Side-chain replacements in a minibinder against ParE toxin

The target was the ParE toxin of the parDE type II toxin-antitoxin system from Olivibacter.

Target sequence: MRSIKLLERAEKELYASAEWYEEQQKGLSGKFVKRISATLNSVKNSPLLFPIRTGDDIRFAPVKVFPFVIIYWFDQPNDTVYVISIFHTSMAPNYPNKG

Starting binder sequence: DNRVLLFIKFLRVGDDKYIIDIYRRGGFKEFSVYKRDDDGDIKLKASGAAPNASLLEILKLALKAVNINFDDYEDEVRERVEKYLNDDDDDDQ

Modelled complex:
């Protein structure tokens, strides 16, 4: 069974971003987490779908609606996806207001 | 305020393969180094930060944090690292 694991940076980024969105608007963290989860599920189901961006099998999966990408590696011999970062992109105009 | 992603790549040193990320936050660069443990999982091995460091300097610090002296790895490793640091779009794979 394919595993998906968030490395420490990605885990911290997820919690910090979710907290920041909730501070901007009540309930916004829930919408954010849903979009992250949908993208993680797409990656888990089709880990080779998204293009390699850094030439060492590190792939970027864009998150819909929110300005984030999921940066991950698919460890094919172990059938495991390692999420290295849930990275906020530089596309600031698509974000809710920051506090 | 926002972190800027500067570097996230595999770096091979000898028989070992590391995942290294480097971000800039204000006047600091932050790094994390991950490696596969004996149990087969990828684990955080080191992290740190330095003020006013160049990208090469913070990378050397990251490698030193996992007991790798960058200068002991001759032109092959140095050339690979410099290529990664000068290329936002790795083109030689």
């Amino acid at each position: 069974m394919r595993s998906i694991k968030l490395l420490e940076r990605a885990e911290k980024e997820l919690y910090a971003s979710a907290e920041w969105y909730e501070e901007q608007q009540k309930g916004l963290s829930g919408k954010f987490v849903k979009r992250i989860s949908a993208t993680l599920n797409s990656v888990k189901n089709s880990p080779l779908l998204f293009p390699i961006r850094t030439g060492d099998d590190i792939r970027f999966a864009p998150v819909k609606v929110f300005p984030f990408v999921i940066i991950y590696w698919f460890d094919q011999p172990n059938d495991t996806v390692y999420v290295i970062s849930i990275f906020h992109t530089s596309m600031a105009p698509n974000y809710p207001n920051k506090g | 305020d926002n972190r800027v992603l500067l570097f996230i790549k595999f770096l091979r040193v000898g028989d070992d393969k590391y995942i290294i990320d480097i971000y800039r936050r204000g006047g600091f660069k932050e790094f994390s180094v991950y490696k596969r443990d004996d149990d087969g999982d990828i684990k955080l091995k080191a992290s740190g930060a330095a003020p006013n460091a160049s990208l090469l300097e913070i990378l050397k610090l990251a490698l030193k944090a996992v007991n790798i002296n960058f200068d002991d790895y001759e032109d092959e490793v140095r050339e690979r690292v410099e290529k990664y640091l000068n290329d936002d779009d790795d083109d030689d794979q």

All structures and effects on binding described here were computed rather than measured, and they may be mistaken.

The first step was Tyr23Ala, in the binder's second strand. The tyrosine lay against target Arg9 and Phe87 and made a hydrogen bond to target Ser85. The replacement was predicted to be damaging, and the starting design remained the reference, the best design so far and the basis for the next step. The variant could not be placed on the target with confidence. Alanine has neither the ring nor the hydroxyl, and this version of the interface probably relied on them.

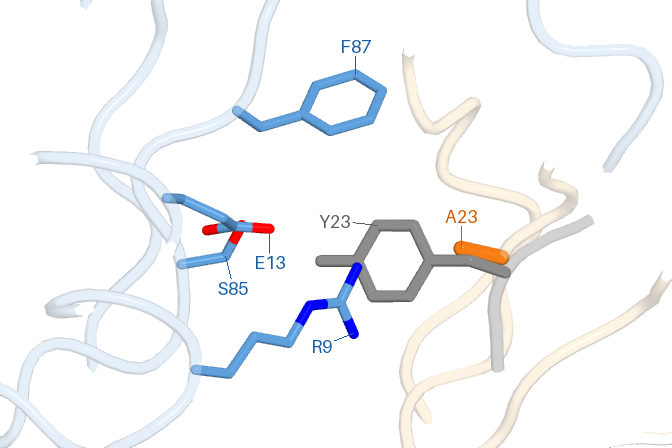
Binder Tyr23Ala near target Arg9, Glu13, Ser85 and Phe87, with the old side chain in gray, the new one in orange and target residues in blue. Dashes in these pictures mark polar contacts in a single prediction; the text follows the consensus of the predictions, so the two can differ.

Step 2 made Ile42Met in the fourth strand, where the isoleucine rested on target Leu7, Trp73 and Tyr82. This was predicted to be damaging and was dropped. No reliable binding arrangement emerged. Methionine is also hydrophobic, but it is longer, unbranched and more flexible, so it may have suited the strand and this patch less well.

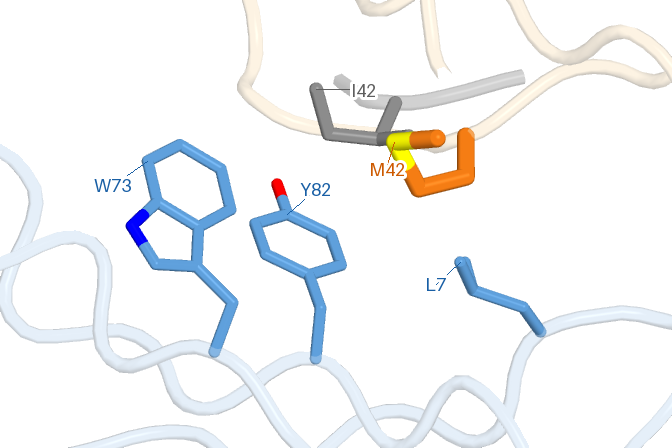
Binder Ile42Met, laid onto the earlier design's pose, with target Leu7, Trp73 and Tyr82.

In step 3, Arg36Val replaced a third-strand arginine that formed a salt bridge with target Asp75. The prediction was that this was damaging, so the arginine stayed. The variant's position on the target was uncertain. A short, uncharged valine cannot pair with the aspartate, and losing that pairing was the likely cost.

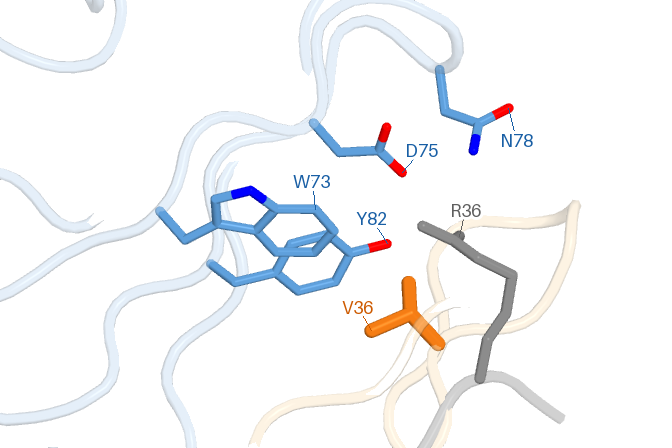
Binder Arg36Val with target Trp73, Asp75, Asn78 and Tyr82.

Step 4 was Leu61Lys, at a position in the first helix that had no lasting contact with the target. It was predicted to be advantageous, and the variant became the reference. The lysine made no lasting contact either, but the binder shifted. Binder Val4 and Leu6 now met target Phe87, and binder Ile19 met target Trp73. Binder Arg3 lost both its salt bridge to target Glu13 and its unfavorable closeness to target Arg9, while binder Ser32 lost its hydrogen bond to that arginine. The added hydrophobic packing may have helped, though the contacts did not explain how a distant replacement brought it about.

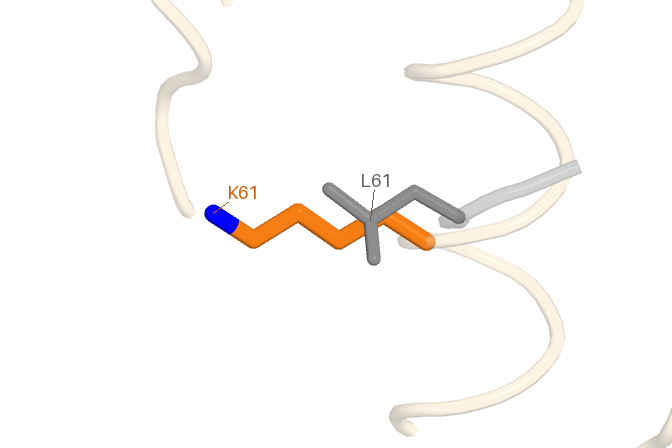
Binder Leu61Lys, with no target residue close enough to be drawn.

Step 5 combined Leu6Pro + Phe10Ile. Leu6, in the loop before the first strand, touched target Phe87, and Phe10, within that strand, touched target Asp56 and Trp73. Together they were predicted to be advantageous, and both were carried forward. Pro6 reached target Ile71 as well as Phe87, while Ile10 kept the contact with target Trp73 and traded Asp56 for Ile58. Binder Asp21 also settled against target Ile84, and binder Val4 left target Phe87. Proline may have stiffened the loop, and isoleucine had gained a nonpolar neighbor in place of an acidic one, but their contributions could not be separated.

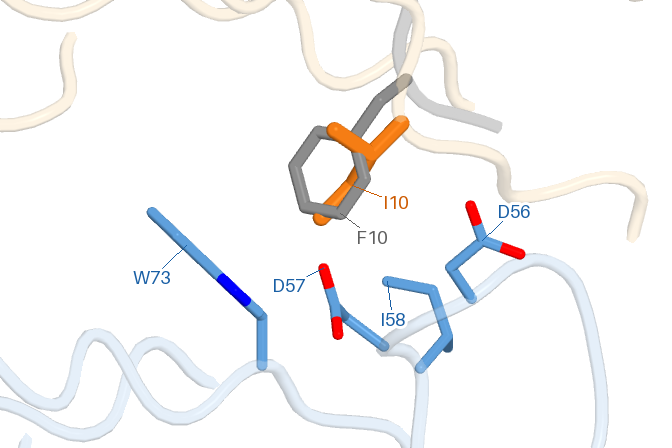
Binder Phe10Ile with target Asp56, Asp57, Ile58 and Trp73.

Lys9Met, in step 6, changed a first-strand lysine that was hydrogen-bonded to target Thr54. The result was predicted to be advantageous and gave a new reference. Methionine had no steady partner on the target. The binder shifted again, bringing its Leu5 onto target Phe87, while its Asp21 stopped packing against target Arg9 but kept the salt bridge. The lysine's hydrogen bond was apparently dispensable, and any benefit seemed to be indirect.

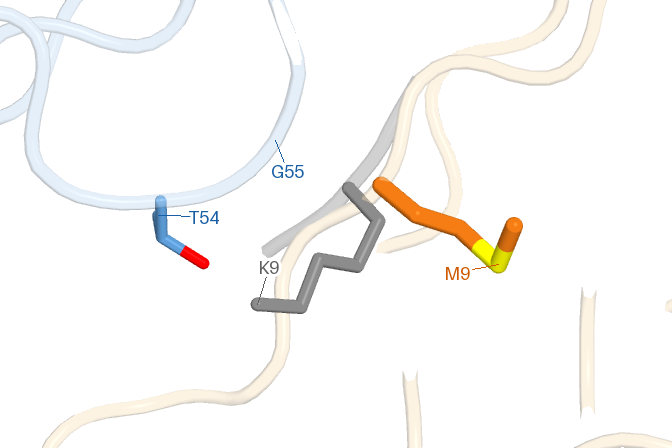
Binder Lys9Met with target Thr54 and Gly55.

Step 7 tried Pro6Phe, at the loop proline that sat against target Ile71 and Phe87. This was predicted to be severely damaging, and the proline was retained. No dependable model of the complex was obtained. Since both leucine and proline had been accommodated here, the large aromatic ring may have been too bulky, and the loop also lost the backbone restraint of proline.

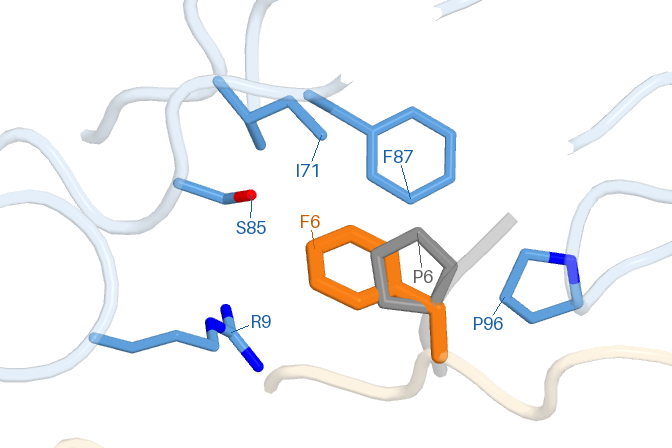
Binder Pro6Phe with target Arg9, Ile71, Ser85, Phe87 and Pro96.

Step 8 applied Tyr23Ala to the current reference, in which the tyrosine packed only against target Arg9. Here it was predicted to be tolerated, with no real gain, so the reference stood. Alanine only grazed that arginine, but binder Asp21 packed against it, binder Ile19 reached target Ile84, and binder Tyr34 made a hydrogen bond to the backbone of target Glu8. The contrast with step 1 suggested that the tyrosine mattered less once it no longer engaged target Ser85 and Phe87 and other binder residues covered Phe87.

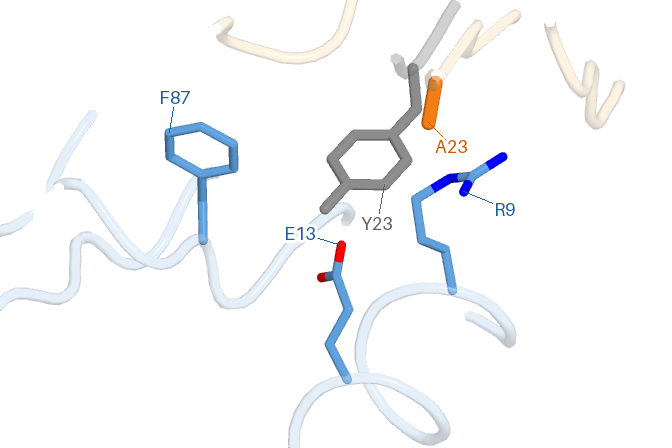
Binder Tyr23Ala with target Arg9, Glu13 and Phe87.

In step 9, Arg80Lys altered a second-helix arginine that lay against target Gly55 and formed a salt bridge with target Asp56. The exchange was predicted to be tolerated and was not adopted. Lysine kept the salt bridge and lost the glycine contact, which suggested that the positive charge counted for more than the shape of the group carrying it.

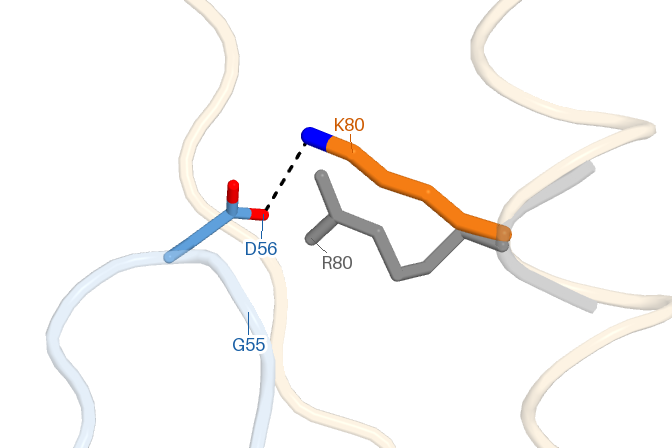
Binder Arg80Lys with target Gly55 and Asp56.

Step 10, Asn86Lys, concerned another second-helix residue, one with no persistent target contact. It was predicted to be neutral, leaving the reference as it was. The lysine also found no partner, which probably explained the lack of effect. Contacts with target Arg9 appeared elsewhere without a net benefit: packing by binder Asp21, a salt bridge from binder Glu30, and a hydrogen bond from binder Tyr34 to its backbone.

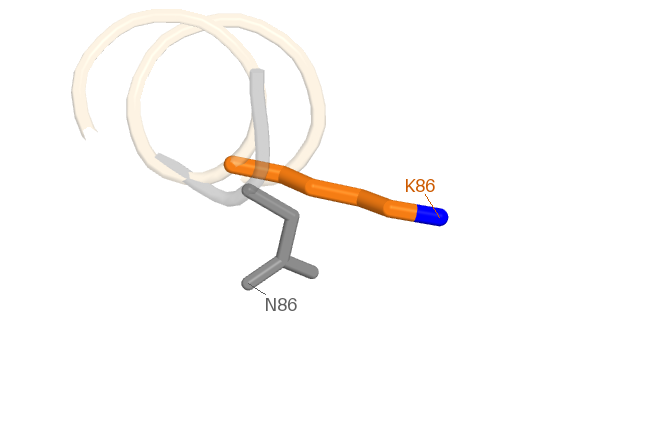
Binder Asn86Lys, with no target residue near enough to be shown.

Step 11 paired Asp21Glu + Tyr34Phe. Asp21, in the second strand, formed a salt bridge with target Arg9 and touched target Ile84, while Tyr34, in the third, rested on target Leu7. The pair was predicted to be highly damaging and was discarded. The variant had no trustworthy placement on the target. Glutamate keeps the charge but carries it farther out, and phenylalanine lacks the hydroxyl with which tyrosine had reached the target backbone in several models. Either change, or both, could have been responsible.

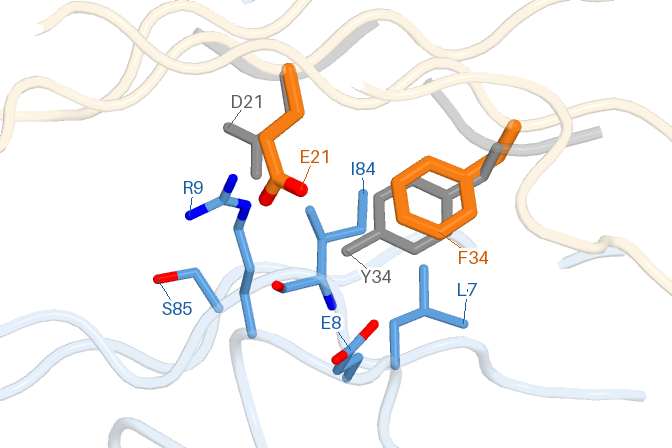
Binder Asp21Glu + Tyr34Phe with target Leu7, Glu8, Arg9, Ile84 and Ser85.

Asp41Glu + Ile42Val followed in step 12, both in the fourth strand. Asp41 had a salt bridge to target Lys5, and Ile42 contacted target Leu7, Trp73 and Tyr82, with a backbone hydrogen bond to the last. The combination was predicted to be tolerated but did not displace the reference. Glu41 had no steady contact, and Val42 kept only the packing against target Leu7 and Tyr82. Binder Ile19 gained target Ile84, binder Asp21 packed against target Arg9, and binder Tyr34 bonded to that arginine's backbone, perhaps offsetting the losses. Valine shares the branched, nonpolar character of isoleucine, which may be why it was accommodated.

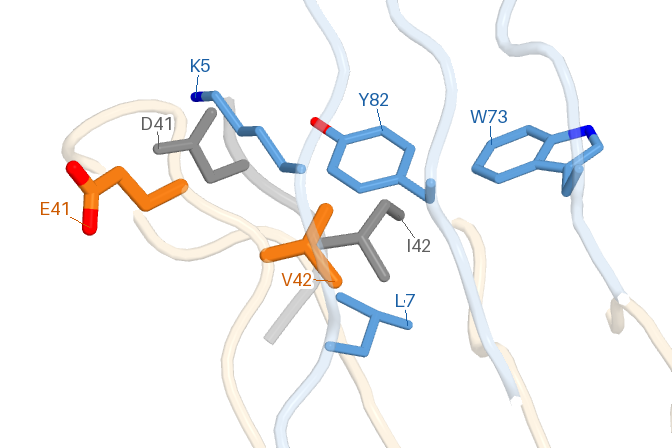
Binder Asp41Glu + Ile42Val with target Lys5, Leu7, Trp73 and Tyr82.

Step 13 made Ile42Gln alone, at the same isoleucine among target Leu7, Trp73 and Tyr82. The predicted effect was strongly damaging, and isoleucine was kept. Glutamine still touched the two aromatic residues but lost target Leu7 and the backbone hydrogen bond. Binder Ile19 took over from Asp21 against target Ile84, and binder Tyr34 bonded to the backbone of target Arg9. A polar amide was probably a poor match for this hydrophobic patch. Taken with methionine and valine, the result pointed to a preference for a compact nonpolar side chain that branches next to the backbone.

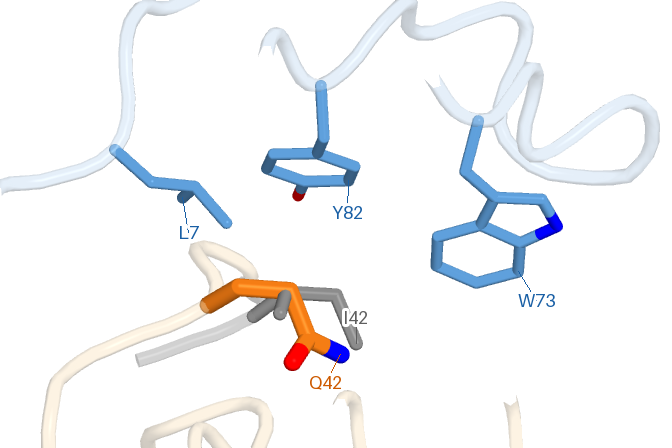
Binder Ile42Gln with target Leu7, Trp73 and Tyr82.

Step 14 introduced Ser32Asp + Asp38Lys, in the third strand and the loop after it. Neither old residue was in regular contact with the target. This pair was predicted to be advantageous and became the reference. Asp32 just brushed target Arg9, and Lys38 just brushed target Asn78. The binder shifted, so that its Ile19 packed against target Ile84, its Arg36 against target Tyr82, and its Tyr34 bonded to the backbone of target Glu8. Binder Asp41 lost its salt bridge to target Lys5, and binder Ile42 lost target Trp73 and its backbone bond to target Tyr82. An acid near target Arg9 and one fewer on the side facing target Asp75 may have improved the charge match, but the direct contacts were too faint to settle this, and neither replacement was tested alone.

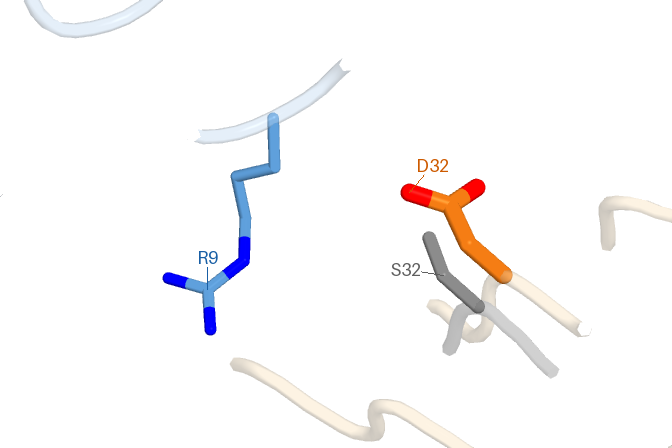
Binder Ser32Asp with target Arg9.

In step 15, Asp21Asn changed the aspartate that paired with target Arg9 and lay against target Ile84. It was predicted to be very damaging and was not kept. Asparagine lost the salt bridge and hardly reached target Ile84. The binder moved, with its Glu30 and Asp32 now pairing with target Arg9 and its Ile8 meeting target Ile71, yet these did not compensate. Because asparagine is nearly the same size as aspartate, the charge at this particular position seemed to be what mattered. Step 11 was compatible with a need for the short side chain too, without isolating it.

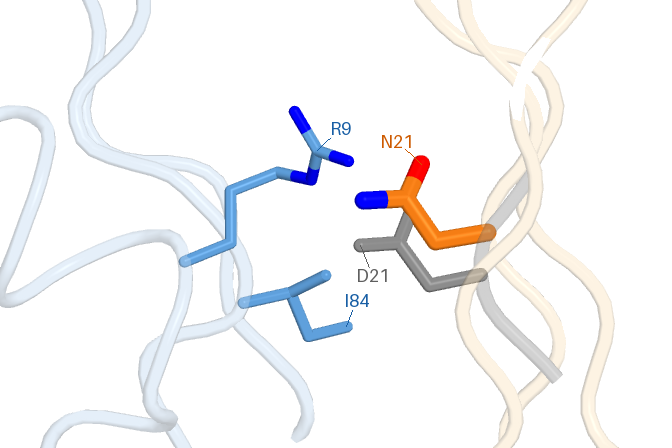
Binder Asp21Asn with target Arg9 and Ile84.

Step 16 was Leu5Pro, at a loop leucine that packed against target Phe60 and Phe87. The replacement was predicted to be tolerated, and the reference was unchanged. Proline kept only a faint contact with target Phe87. The leucine's packing was apparently not essential, perhaps because binder Pro6 also covered that ring.

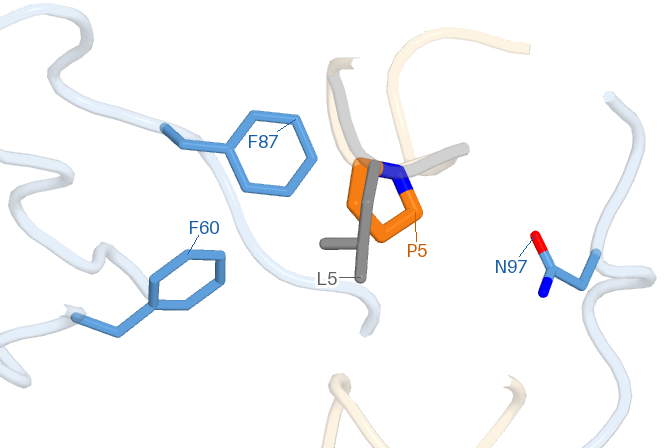
Binder Leu5Pro with target Phe60, Phe87 and Asn97.

Step 17 combined Leu5Pro + Asp39Lys. Leu5 lay against target Phe60 and Phe87 as before, and Asp39, in the loop between the third and fourth strands, only skimmed target Asn78. The two were predicted to be neutral together, and neither was carried forward. Pro5 again made slight contact with target Phe87, and Lys39 had no stable partner. Comparison with step 16 suggested that the charge at position 39 mattered little.

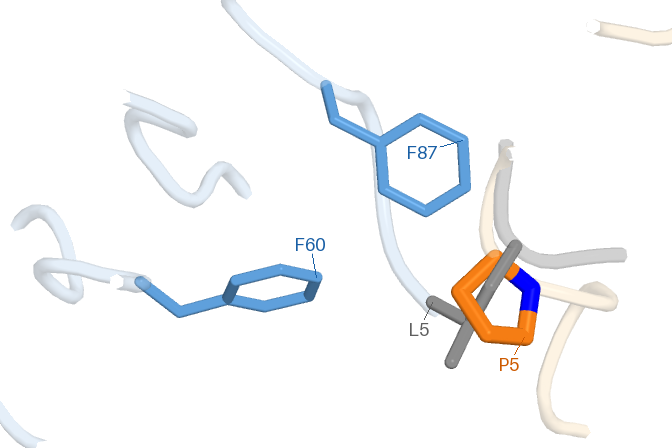
Binder Leu5Pro, from the paired replacement, with target Phe60 and Phe87.

The best design overall was the reference from step 14, carrying Leu6Pro + Lys9Met + Phe10Ile + Ser32Asp + Asp38Lys + Leu61Lys. It was predicted to be far better than the starting design, and its interface was modelled with confidence.

Final binder sequence: DNRVLPFIMILRVGDDKYIIDIYRRGGFKEFDVYKRDKDGDIKLKASGAAPNASLLEILKKALKAVNINFDDYEDEVRERVEKYLNDDDDDDQ

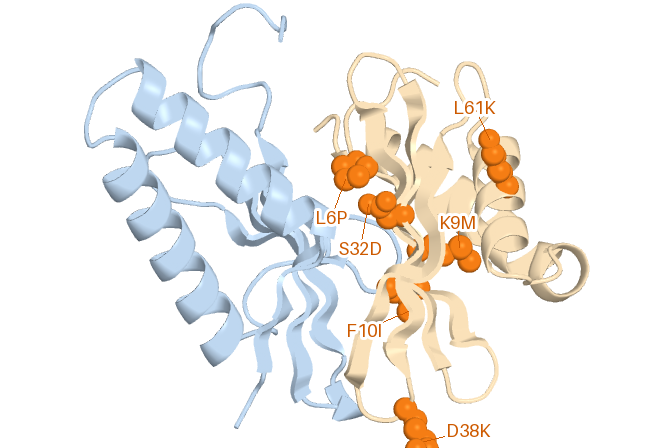
The whole final complex, with the target in pale blue, the binder in pale orange and the side chains that differ from the start as orange spheres.

For this target, the predictions favored a binder that covered the hydrophobic face of the target's strands with compact nonpolar side chains. Binder Ile8, Ile10 and Ile19 together covered target Ile58, Trp73, Tyr82 and Ile84, although positions 8 and 19 were never varied. Proline suited binder position 6, against target Ile71 and Phe87. Position 42 favored isoleucine, or valine in the one combination tried, against target Leu7 and Tyr82, with binder Tyr34 also resting on Leu7 and bonding to the target backbone nearby.

The predictions also favored well-placed opposite charges around that face: aspartate at binder position 21 for target Arg9, arginine at 36 for target Asp75, and arginine or lysine at 80 near target Asp56. Binder positions 5, 39 and 86 were more permissive, as was 23 once the binder had shifted. The changes to avoid were an aromatic ring at position 6, a long unbranched or polar side chain at 42, loss of the charge at 21 or 36, and glutamate at 21 together with phenylalanine at 34.